# Side-chain substitutions in a nanobody against a Dabb family protein

The starting design was a 120-residue nanobody (VHH) modelled against a helical surface and a neighbouring strand of a Dabb family protein from a Euzebyales bacterium. All structures and outcomes here were computed, and none was measured.

Target sequence: MLWHIVRFRFPPGVDDGDRQALEASLRSLAGRVPTLRFLRVARSLDEPHVTGLLTGFDDAAGLATYRDHPDHLPVASRAGELCREITRLDLVTDDPPDALPPTD

Starting nanobody: QVQLQESGGGLVQAGGSLRLSCAASGSDFEILVDGWYRQAPGKQRELVAAISSGGSTGYANSVKGRFTISRDNAANTVYLQMNSLKPEDTAVYYCNVLVHLEGQRDRMYWGQGTQVTVSS

This is the structural model for those sequences.
């Protein structure tokens, strides 16, 4: 499994409605991107301006399909517009794809 | 550092065409997404068109079939071909790029904006 983990840091003055809309648009990718095996969006426990994205794929080709997907483009653009900082961590584990809970 | 240079704006009659260009320069970055945004007076800035590094494109409904985004990867230059222009397309147009930098950081850079004015 390839895990694509993203940390979205918003400026303190970001409109919460804009932040919520971005979080909803991230969640909406779960039913649209065929290579996306796992998706969770959640706010950080101890960093109030940070939203986390946890995504899982079979391999690097699956991640590439997600990143190039037409529905991902406006979401990625909006995240770049709203966020002060975006950082990512890509991990590979031996977990089989069917060992994961379904994406909500 | 990433620097963006926009060109191609101006005044055009309704039904006319313009081509906007945005050249990215600098070192130690990978372009993830190129975008064109526009902002009309008294309106919020809106995404007009985007293109991914893999060539996938997206457009606002108001410009579909009239505008085309494209990229020259060798030149790090994105283009917006605007055909069948309408007075409603009057706005300042901004290019931007979402880039991947060292340290696993993604960052958006913006152009200075170029005025597009469509007269009837």
């Amino acid at each position: 499994m390839l895990w694509h983990i993203v940390r979205f840091r918003f400026p303190p003055g970001v409109d919460d409605g804009d932040r919520q809309a971005l979080e909803a648009s991230l969640r909406s990718l779960a039913g649209r991107v065929p290579t996306l095996r796992f998706l969770r969006v959640a706010r950080s426990l101890d960093e109030p301006h940070v939203t986390g994205l946890l995504t899982g794929f079979d391999d690097a080709a699956g991640l590439a399909t997600y990143r190039d997907h037409p529905d991902h483009l406006p979401v990625a653009s909006r995240a770049g517009e709203l966020c002060r900082e975006i950082t990512r961590l890509d991990l590979v584990t031996d977990d089989p794809p069917d060992a994961l809970p379904p994406t909500d | 550092q990433v620097q963006l240079q926009e060109s191609g704006g101006g005044l055009v009659q309704a039904g006319g065409s313009l081509r906007l260009s945005c050249a990215a320069s600098g070192s130690d970055f990978e372009i993830l997404v190129d975008g064109w945004y526009r902002q009309a007076p008294g309106k919020q800035r809106e995404l007009v068109a985007a293109i991914s590094s893999g060539g996938s494109t997206g457009y606002a409904n108001s410009v579909k079939g009239r505008f085309t985004i494209s990229r020259d990867n060798a030149a790090n230059t994105v283009y917006l071909q605007m055909n069948s222009l309408k007075p409603e397309d009057t706005a300042v147009y901004y290019c931007n790029v979402l880039v991947h930098l060292e340290g696993q950081r993604d960052r958006m850079y913006w152009g200075q904006g170029t005025q597009v004015t469509v007269s009837s």

Numbering runs sequentially along each chain, without an antibody scheme. Residues named below from 67 to 89 belong to the target, and all others to the binder.

In CDR2, Ser52, Gly54 and Ser56 hydrogen-bonded to target Asp68. Val33, Leu47 and Leu98 rested on target Leu73, Pro74 and Ala76, respectively, while Met108 and Trp110 met target Glu81, which formed a salt bridge with Arg45. CDR3 ran along the strand, making backbone hydrogen bonds to target Ile86 and Arg88.

## Variant 1: p.Gly58Tyr and p.Arg105Ile

Gly58 in CDR2 only grazed target Leu73, and Arg105 in CDR3 had little contact with Ile86 and Thr87. Together, the substitutions were predicted to boost binding greatly, making this the current lead.

Tyr58 lay against Leu73 and Pro74, whereas Ile105 remained peripheral. Binder Tyr37 also gained contact with Glu81, and Ser56 added a hydrogen bond to Asp68. The ring's coverage of a nonpolar patch seemed the likeliest explanation, although neither substitution was tested alone.

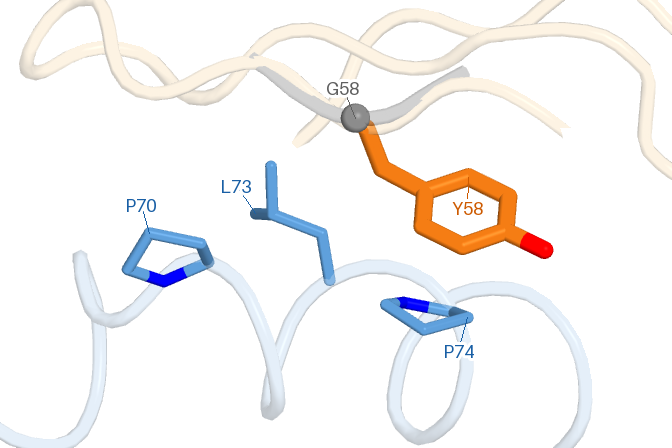
The p.Gly58Tyr site, with the old residue in gray, the new side chain in orange and target Pro70, Leu73 and Pro74 in blue. In every panel, a dashed line is a polar contact in that particular model; some don't hold up in repeat predictions, and the text doesn't count them.

## Variant 2: p.Leu98Val and p.Asp106Ser

In CDR3, Leu98 touched target Ala76, while Asp106 paired its backbone with Ile86 and formed a salt bridge with Arg88. Predicted binding diminished sharply.

No reliable pose emerged. Shortening both side chains may have left the loop poorly supported, but their contributions could not be separated.

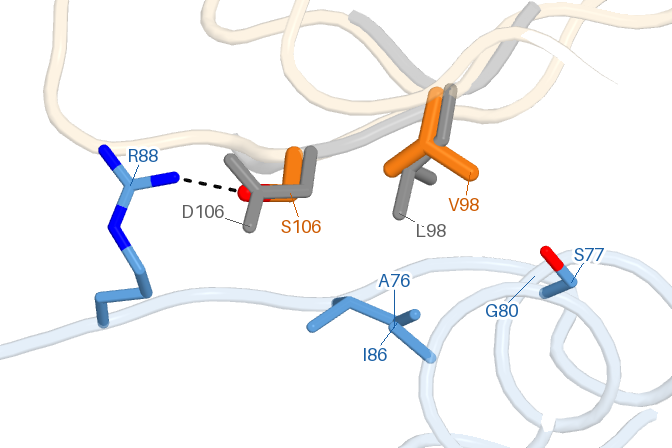
Substitutions p.Asp106Ser and p.Leu98Val beside target Ala76, Ser77, Gly80, Ile86 and Arg88.

## Variant 3: p.Tyr58Asp and p.Ile105Val

Tyr58 covered target Leu73 and Pro74, and Ile105 brushed Ile86 and Thr87. This pair was expected to diminish binding greatly.

Asp58 kept only the Leu73 contact. Leu47 also left Pro74, and Ser52 lost its hydrogen bond to Asp68. A short, charged side chain probably suited the nonpolar patch poorly. Closer contact between Val105 and Thr87, and a new salt bridge from Arg107 to target Glu85, did not compensate.

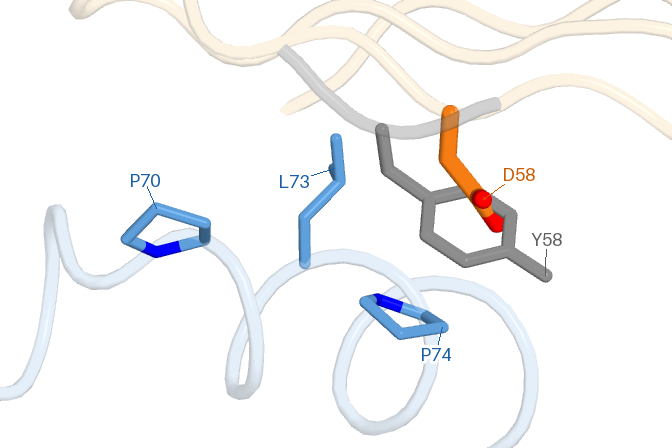
The p.Tyr58Asp substitution with target Pro70, Leu73 and Pro74.

## Variant 4: p.Val33Phe and p.Ser52Val

Val33 in CDR1 lightly touched target Leu73, Ala76 and Ser77 in the current lead. Ser52 hydrogen-bonded to Asp68 and contacted Leu73. The result was greatly diminished predicted binding.

The binder could not be placed with confidence. Valine lacks serine's hydrogen-bonding hydroxyl, and a rigid phenyl ring may have crowded the helix, so either change could have been responsible.

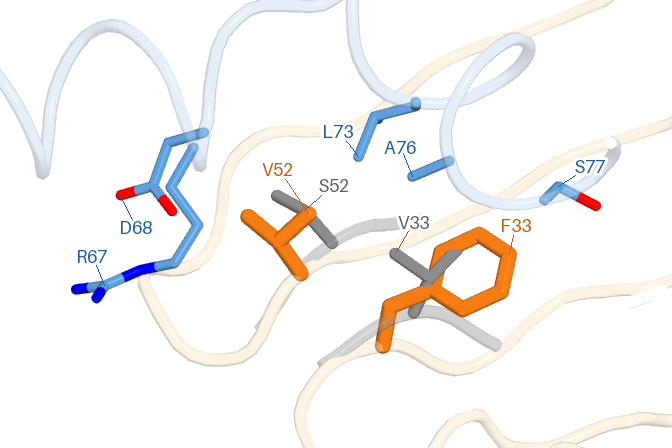
Substitutions p.Ser52Val and p.Val33Phe near target Arg67, Asp68, Leu73, Ala76 and Ser77.

## Variant 5: p.Ser56Arg and p.Thr57Phe

Ser56 hydrogen-bonded to the backbone and side chain of target Asp68 and touched Pro70. Its CDR2 neighbour Thr57 skimmed Pro70 and Leu73. Replacing them was predicted to diminish binding.

Arg56 still touched Asp68 and Pro70 but made neither hydrogen bonds nor a salt bridge, and Phe57 hardly reached Leu73. A well-placed hydroxyl apparently served Asp68 better than a long side chain of opposite charge.

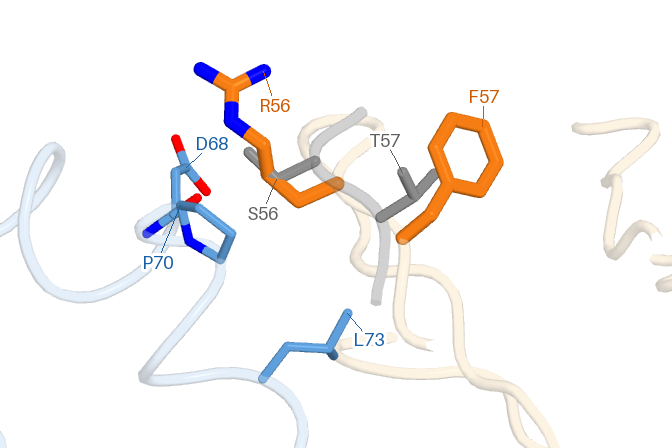
Substitutions p.Ser56Arg and p.Thr57Phe with target Asp68, Pro70 and Leu73.

## Variant 6: p.Ser52Lys and p.Thr57Trp

Ser52 sat against target Asp68 and Leu73, hydrogen-bonding to the former, while Thr57 lay at the margin. Computed binding diminished steeply.

Lys52 kept the Leu73 contact but bonded to the backbone of target Arg67 instead, and Trp57 stayed marginal. Gly54 lost its hydrogen bond to Asp68, and Gln104 its packing against Arg88. The long lysine may have disturbed the fit of CDR2 around Asp68.

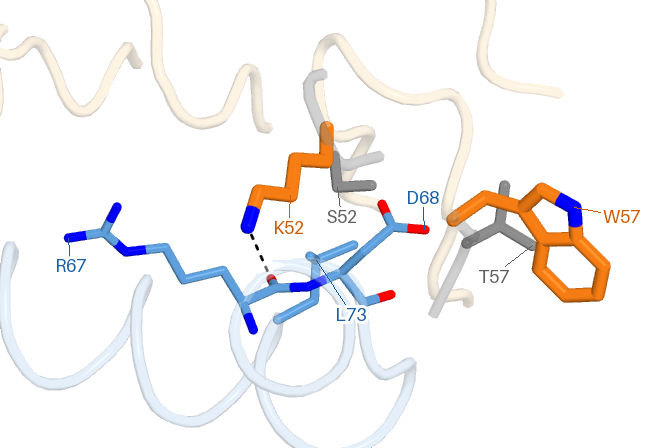
Substitutions p.Ser52Lys and p.Thr57Trp beside target Arg67, Asp68 and Leu73.

## Variant 7: p.Asp106Tyr and p.Met108Tyr

Asp106 engaged target Ile86 and Arg88, and Met108 stretched across Ser77, Gly80 and Glu81. The tyrosines were predicted to diminish binding severely.

With no dependable pose, the cause remained uncertain. The rings may have been too bulky where CDR3 approached the helix and strand.

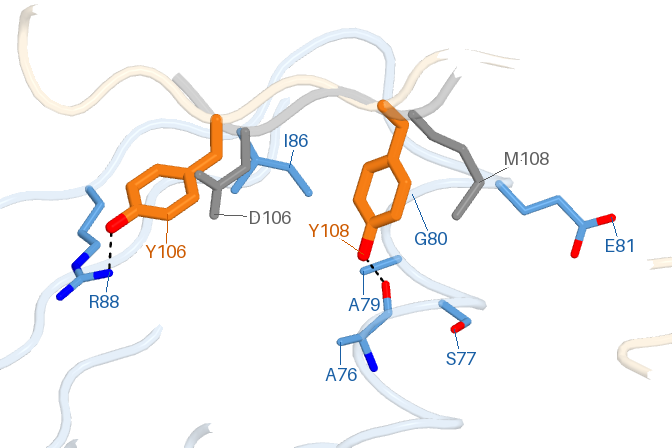
Substitutions p.Met108Tyr and p.Asp106Tyr among target residues including Ser77, Gly80, Glu81, Ile86 and Arg88.

## Variant 8: p.Ile51Gln and p.Asp106Thr

Ile51 in CDR2 scarcely met target Leu73, while Asp106 joined the Ile86 backbone and paired with Arg88's charge. Predicted binding was essentially unchanged, and the substitutions were not carried forward.

Gln51 remained peripheral. Thr106 lost the salt bridge but preserved the backbone hydrogen bond and packing with Ile86, suggesting that strand pairing mattered more here than charge.

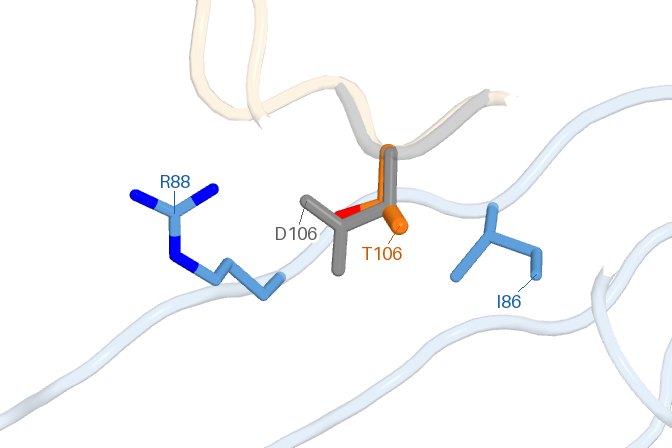
The p.Asp106Thr substitution with target Ile86 and Arg88.

## Variant 9: p.Val33Thr and p.Tyr58Ile

Val33 sat loosely against target Leu73, Ala76 and Ser77, and Tyr58 rested on Leu73 and Pro74. These changes greatly diminished modelled binding.

Thr33 only grazed Leu73. Ile58 kept the tyrosine's partners, but Leu47 lost Pro74, and Ser52 and Ser56 lost hydrogen bonds to the Asp68 side chain. A branched side chain may have seated CDR2 less well than the ring, and threonine's polarity may have added a cost.

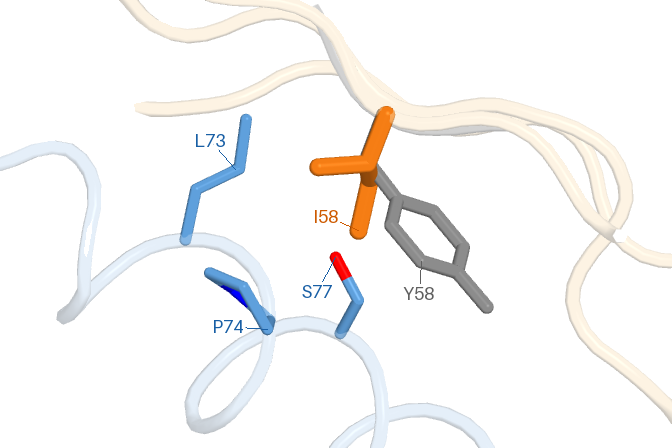
The p.Tyr58Ile substitution near target Leu73, Pro74 and Ser77, with the old binder superimposed on the new pose.

## Variant 10: p.Ser56Phe and p.Leu98Ile

Ser56 hydrogen-bonded to target Asp68 beside Pro70, and Leu98 contacted Ala76. Binding was predicted to diminish greatly.

No trustworthy arrangement of the complex was found. Phenylalanine could not supply serine's side-chain hydrogen bonds, and isoleucine's branching next to the backbone might also have spoiled the fit.

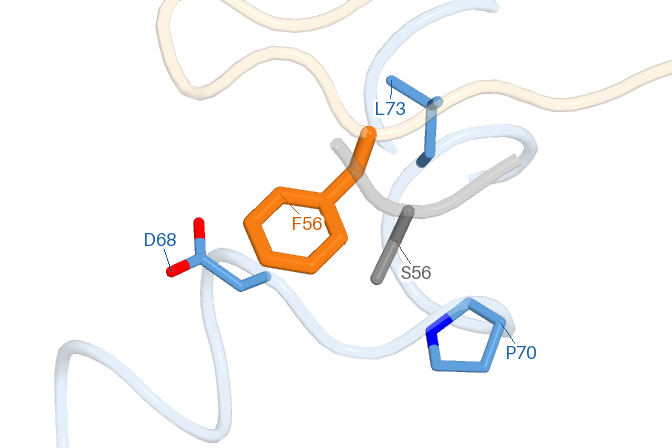
The p.Ser56Phe substitution beside target Asp68, Pro70 and Leu73.

## Variant 11: p.Leu32Arg and p.Ser56Tyr

Leu32 in CDR1 made glancing contact with target Arg88, while Ser56 held Asp68 and touched Pro70. The pair diminished predicted binding.

Arg32 came near the like charge of target Arg67, and Tyr56 touched Asp68 without hydrogen bonding. Ser52 and Gly54 also lost their bonds to Asp68. At Arg88, Gln104 gained a hydrogen bond while His100 lost packing. Repulsion and the disrupted Asp68 network were both plausible causes.

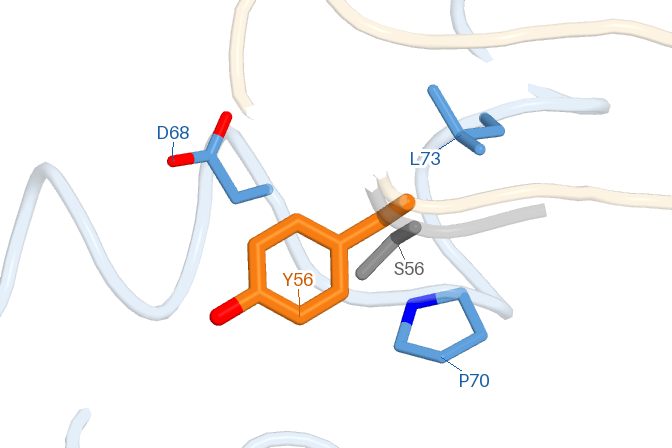
The p.Ser56Tyr substitution with target Asp68, Pro70 and Leu73.

## Variant 12: p.Phe29Tyr and p.Gln104Asn

Phe29 in CDR1 had no consistent target contact, and Gln104 in CDR3 lay against target Arg88, backbone bonded to backbone. These conservative substitutions were predicted to boost binding, and the variant became the current lead.

Tyr29 likewise found no steady partner, Asn104 kept the glutamine's contacts, and Ser56 lost its bond to the Asp68 side chain. The contacts did not explain the gain.

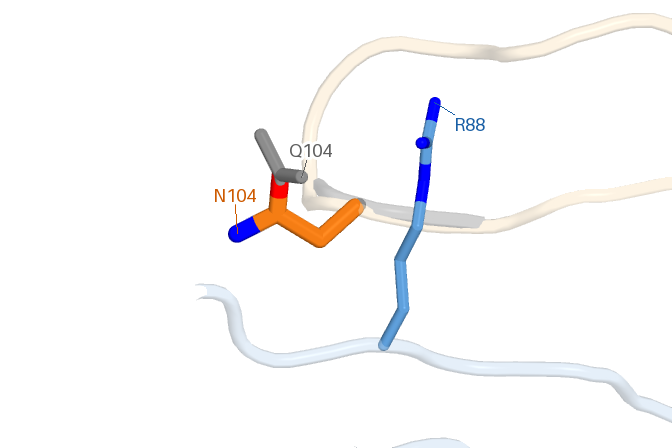
The p.Gln104Asn substitution beside target Arg88.

## Variant 13: p.Asn104Asp and p.Met108Gly

Asn104 paired with target Arg88, and Met108 covered Ser77, Gly80 and Glu81. Relative to the new lead, expected binding was greatly diminished.

Asp104 retained the existing contacts without adding a salt bridge. Gly108 just brushed Gly80, though Tyr37 gained a hydrogen bond to Ser77. Removing methionine's coverage of the helix was probably the larger cost.

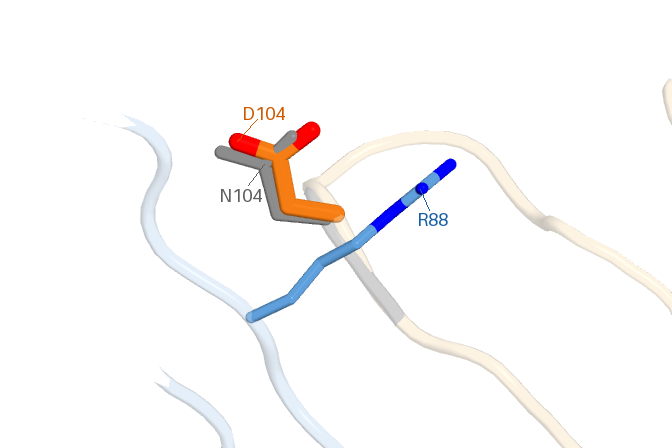
The p.Asn104Asp substitution with target Arg88.

## Variant 14: p.His100Leu and p.Met108Leu

His100 in CDR3 leaned on target Arg88 and hydrogen-bonded to it, while Met108 spanned Ser77, Gly80 and Glu81. The leucines were predicted to diminish binding.

Leu100 kept the packing without the hydrogen bond, and Leu108 no longer reached Ser77. Tyr37 traded a bond to the Ser77 backbone for one to Glu81, against which Arg45 lost packing. Leucine seemed to offer neither histidine's polar atoms nor methionine's reach.

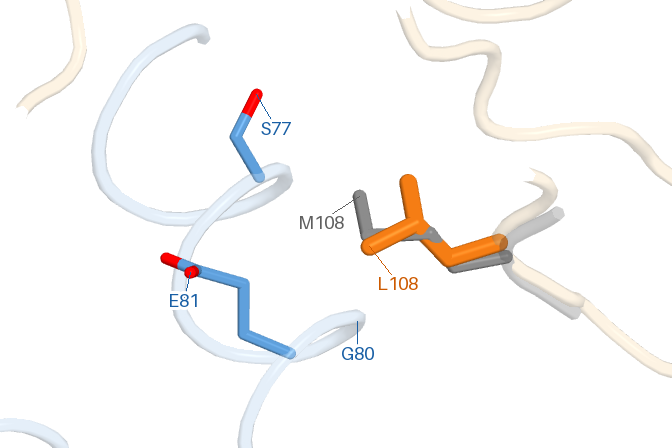
The p.Met108Leu substitution near target Ser77, Gly80 and Glu81.

## Variant 15: p.Leu98Phe and p.Asn104Trp

Leu98 rested on target Ala76, and Asn104 lay along Arg88. Enlarging both sharply diminished computed binding.

Phe98 contacted Gly80 and Ile86 instead of Ala76. Trp104 kept the backbone hydrogen bond to Arg88 but lost the packing. The extra bulk apparently displaced useful contacts.

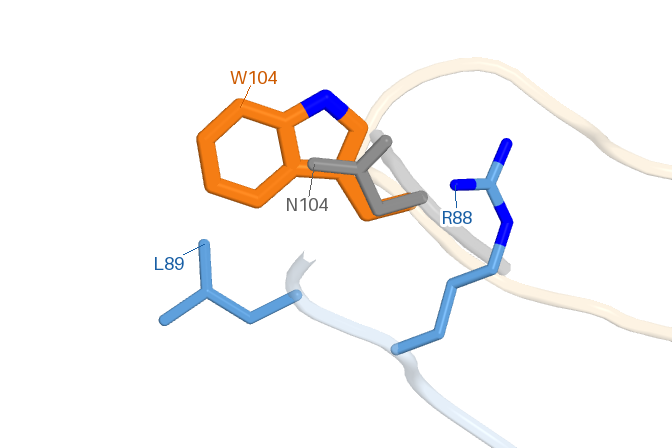
The p.Asn104Trp substitution with target Arg88 and Leu89.

## Variant 16: p.Tyr58Leu and p.His100Tyr

Tyr58 lay over target Leu73 and Pro74, and His100 hydrogen-bonded to Arg88. The prediction was for greatly diminished binding.

Both replacements kept their packing partners, but Tyr100 made no hydrogen bond to Arg88. In the framework, Leu47 and Arg45 lost packing with Pro74 and Glu81, and Tyr37 lost its bond to the Ser77 backbone, although Val33 settled against Leu73. Every replacement of Tyr58 had coincided with Leu47 leaving Pro74, suggesting that the ring helped seat the surrounding surface.

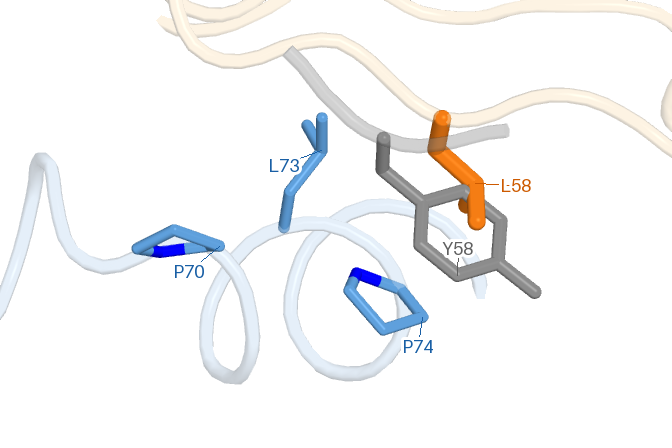
The p.Tyr58Leu substitution beside target Pro70, Leu73 and Pro74.

## Variant 17: p.Val33Leu and p.Ala50Leu

Val33 only skimmed target Leu73, Ala76 and Ser77, and Ala50 in CDR2 hardly reached Leu73 and Ser77. The pair was predicted to boost binding and was carried forward.

Leu33 now fitted against Leu73, Ala76 and Ser77, and Leu50 against Leu73, Pro74 and Ser77. Tyr37's hydrogen bond moved from the backbone of Ser77 to its side chain, while Ser52 lost packing with Asp68 but kept its hydrogen bond. The leucines probably filled spare space over the helix, though their separate contributions were unknown.

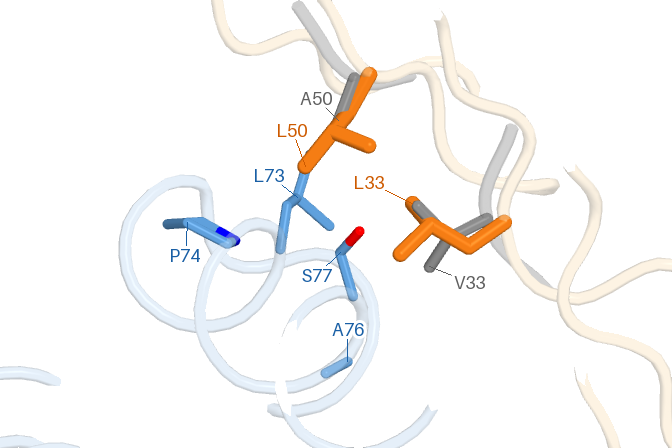
Substitutions p.Val33Leu and p.Ala50Leu with target Leu73, Pro74, Ala76 and Ser77.

## The final design

Variant 17 was the best overall, carrying p.Phe29Tyr, p.Val33Leu, p.Ala50Leu, p.Gly58Tyr, p.Gln104Asn and p.Arg105Ile. Together these were predicted to boost binding greatly over the start, with a confidently modelled interface.

Final sequence: QVQLQESGGGLVQAGGSLRLSCAASGSDYEILLDGWYRQAPGKQRELVALISSGGSTYYANSVKGRFTISRDNAANTVYLQMNSLKPEDTAVYYCNVLVHLEGNIDRMYWGQGTQVTVSS

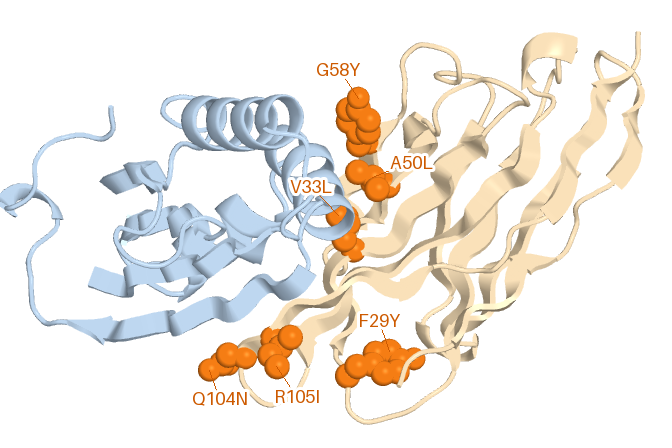
The whole final complex, with the target in pale blue, the binder in pale orange and side chains that differ from the start as orange spheres.

## What this target wants from a binder

The predictions favored nonpolar coverage of the target helix at Leu73, Pro74, Ala76 and Ser77, supplied by binder Tyr58 and leucines at 33, 47, 50 and 98. Flexible Met108 extended that coverage to Gly80 and Glu81, supported by framework Tyr37 at Ser77 and by Arg45 and Trp110 at Glu81.

On either side, they favored well-placed polar groups: small hydroxyl side chains at binder positions 52 and 56 for target Asp68, His100 for Arg88, and compact residues at 104 and 106 pairing with the backbone of Arg88 and Ile86. The charge at 106 appeared dispensable.

Because substitutions came in pairs, the warnings for single positions are inferences. The predictions argued against replacing Tyr58 with an acidic or aliphatic residue, giving up the serines at 52 and 56, shortening Met108, placing a positive charge near target Arg67, or putting large rings at binder positions 33, 98, 100, 104, 106 and 108.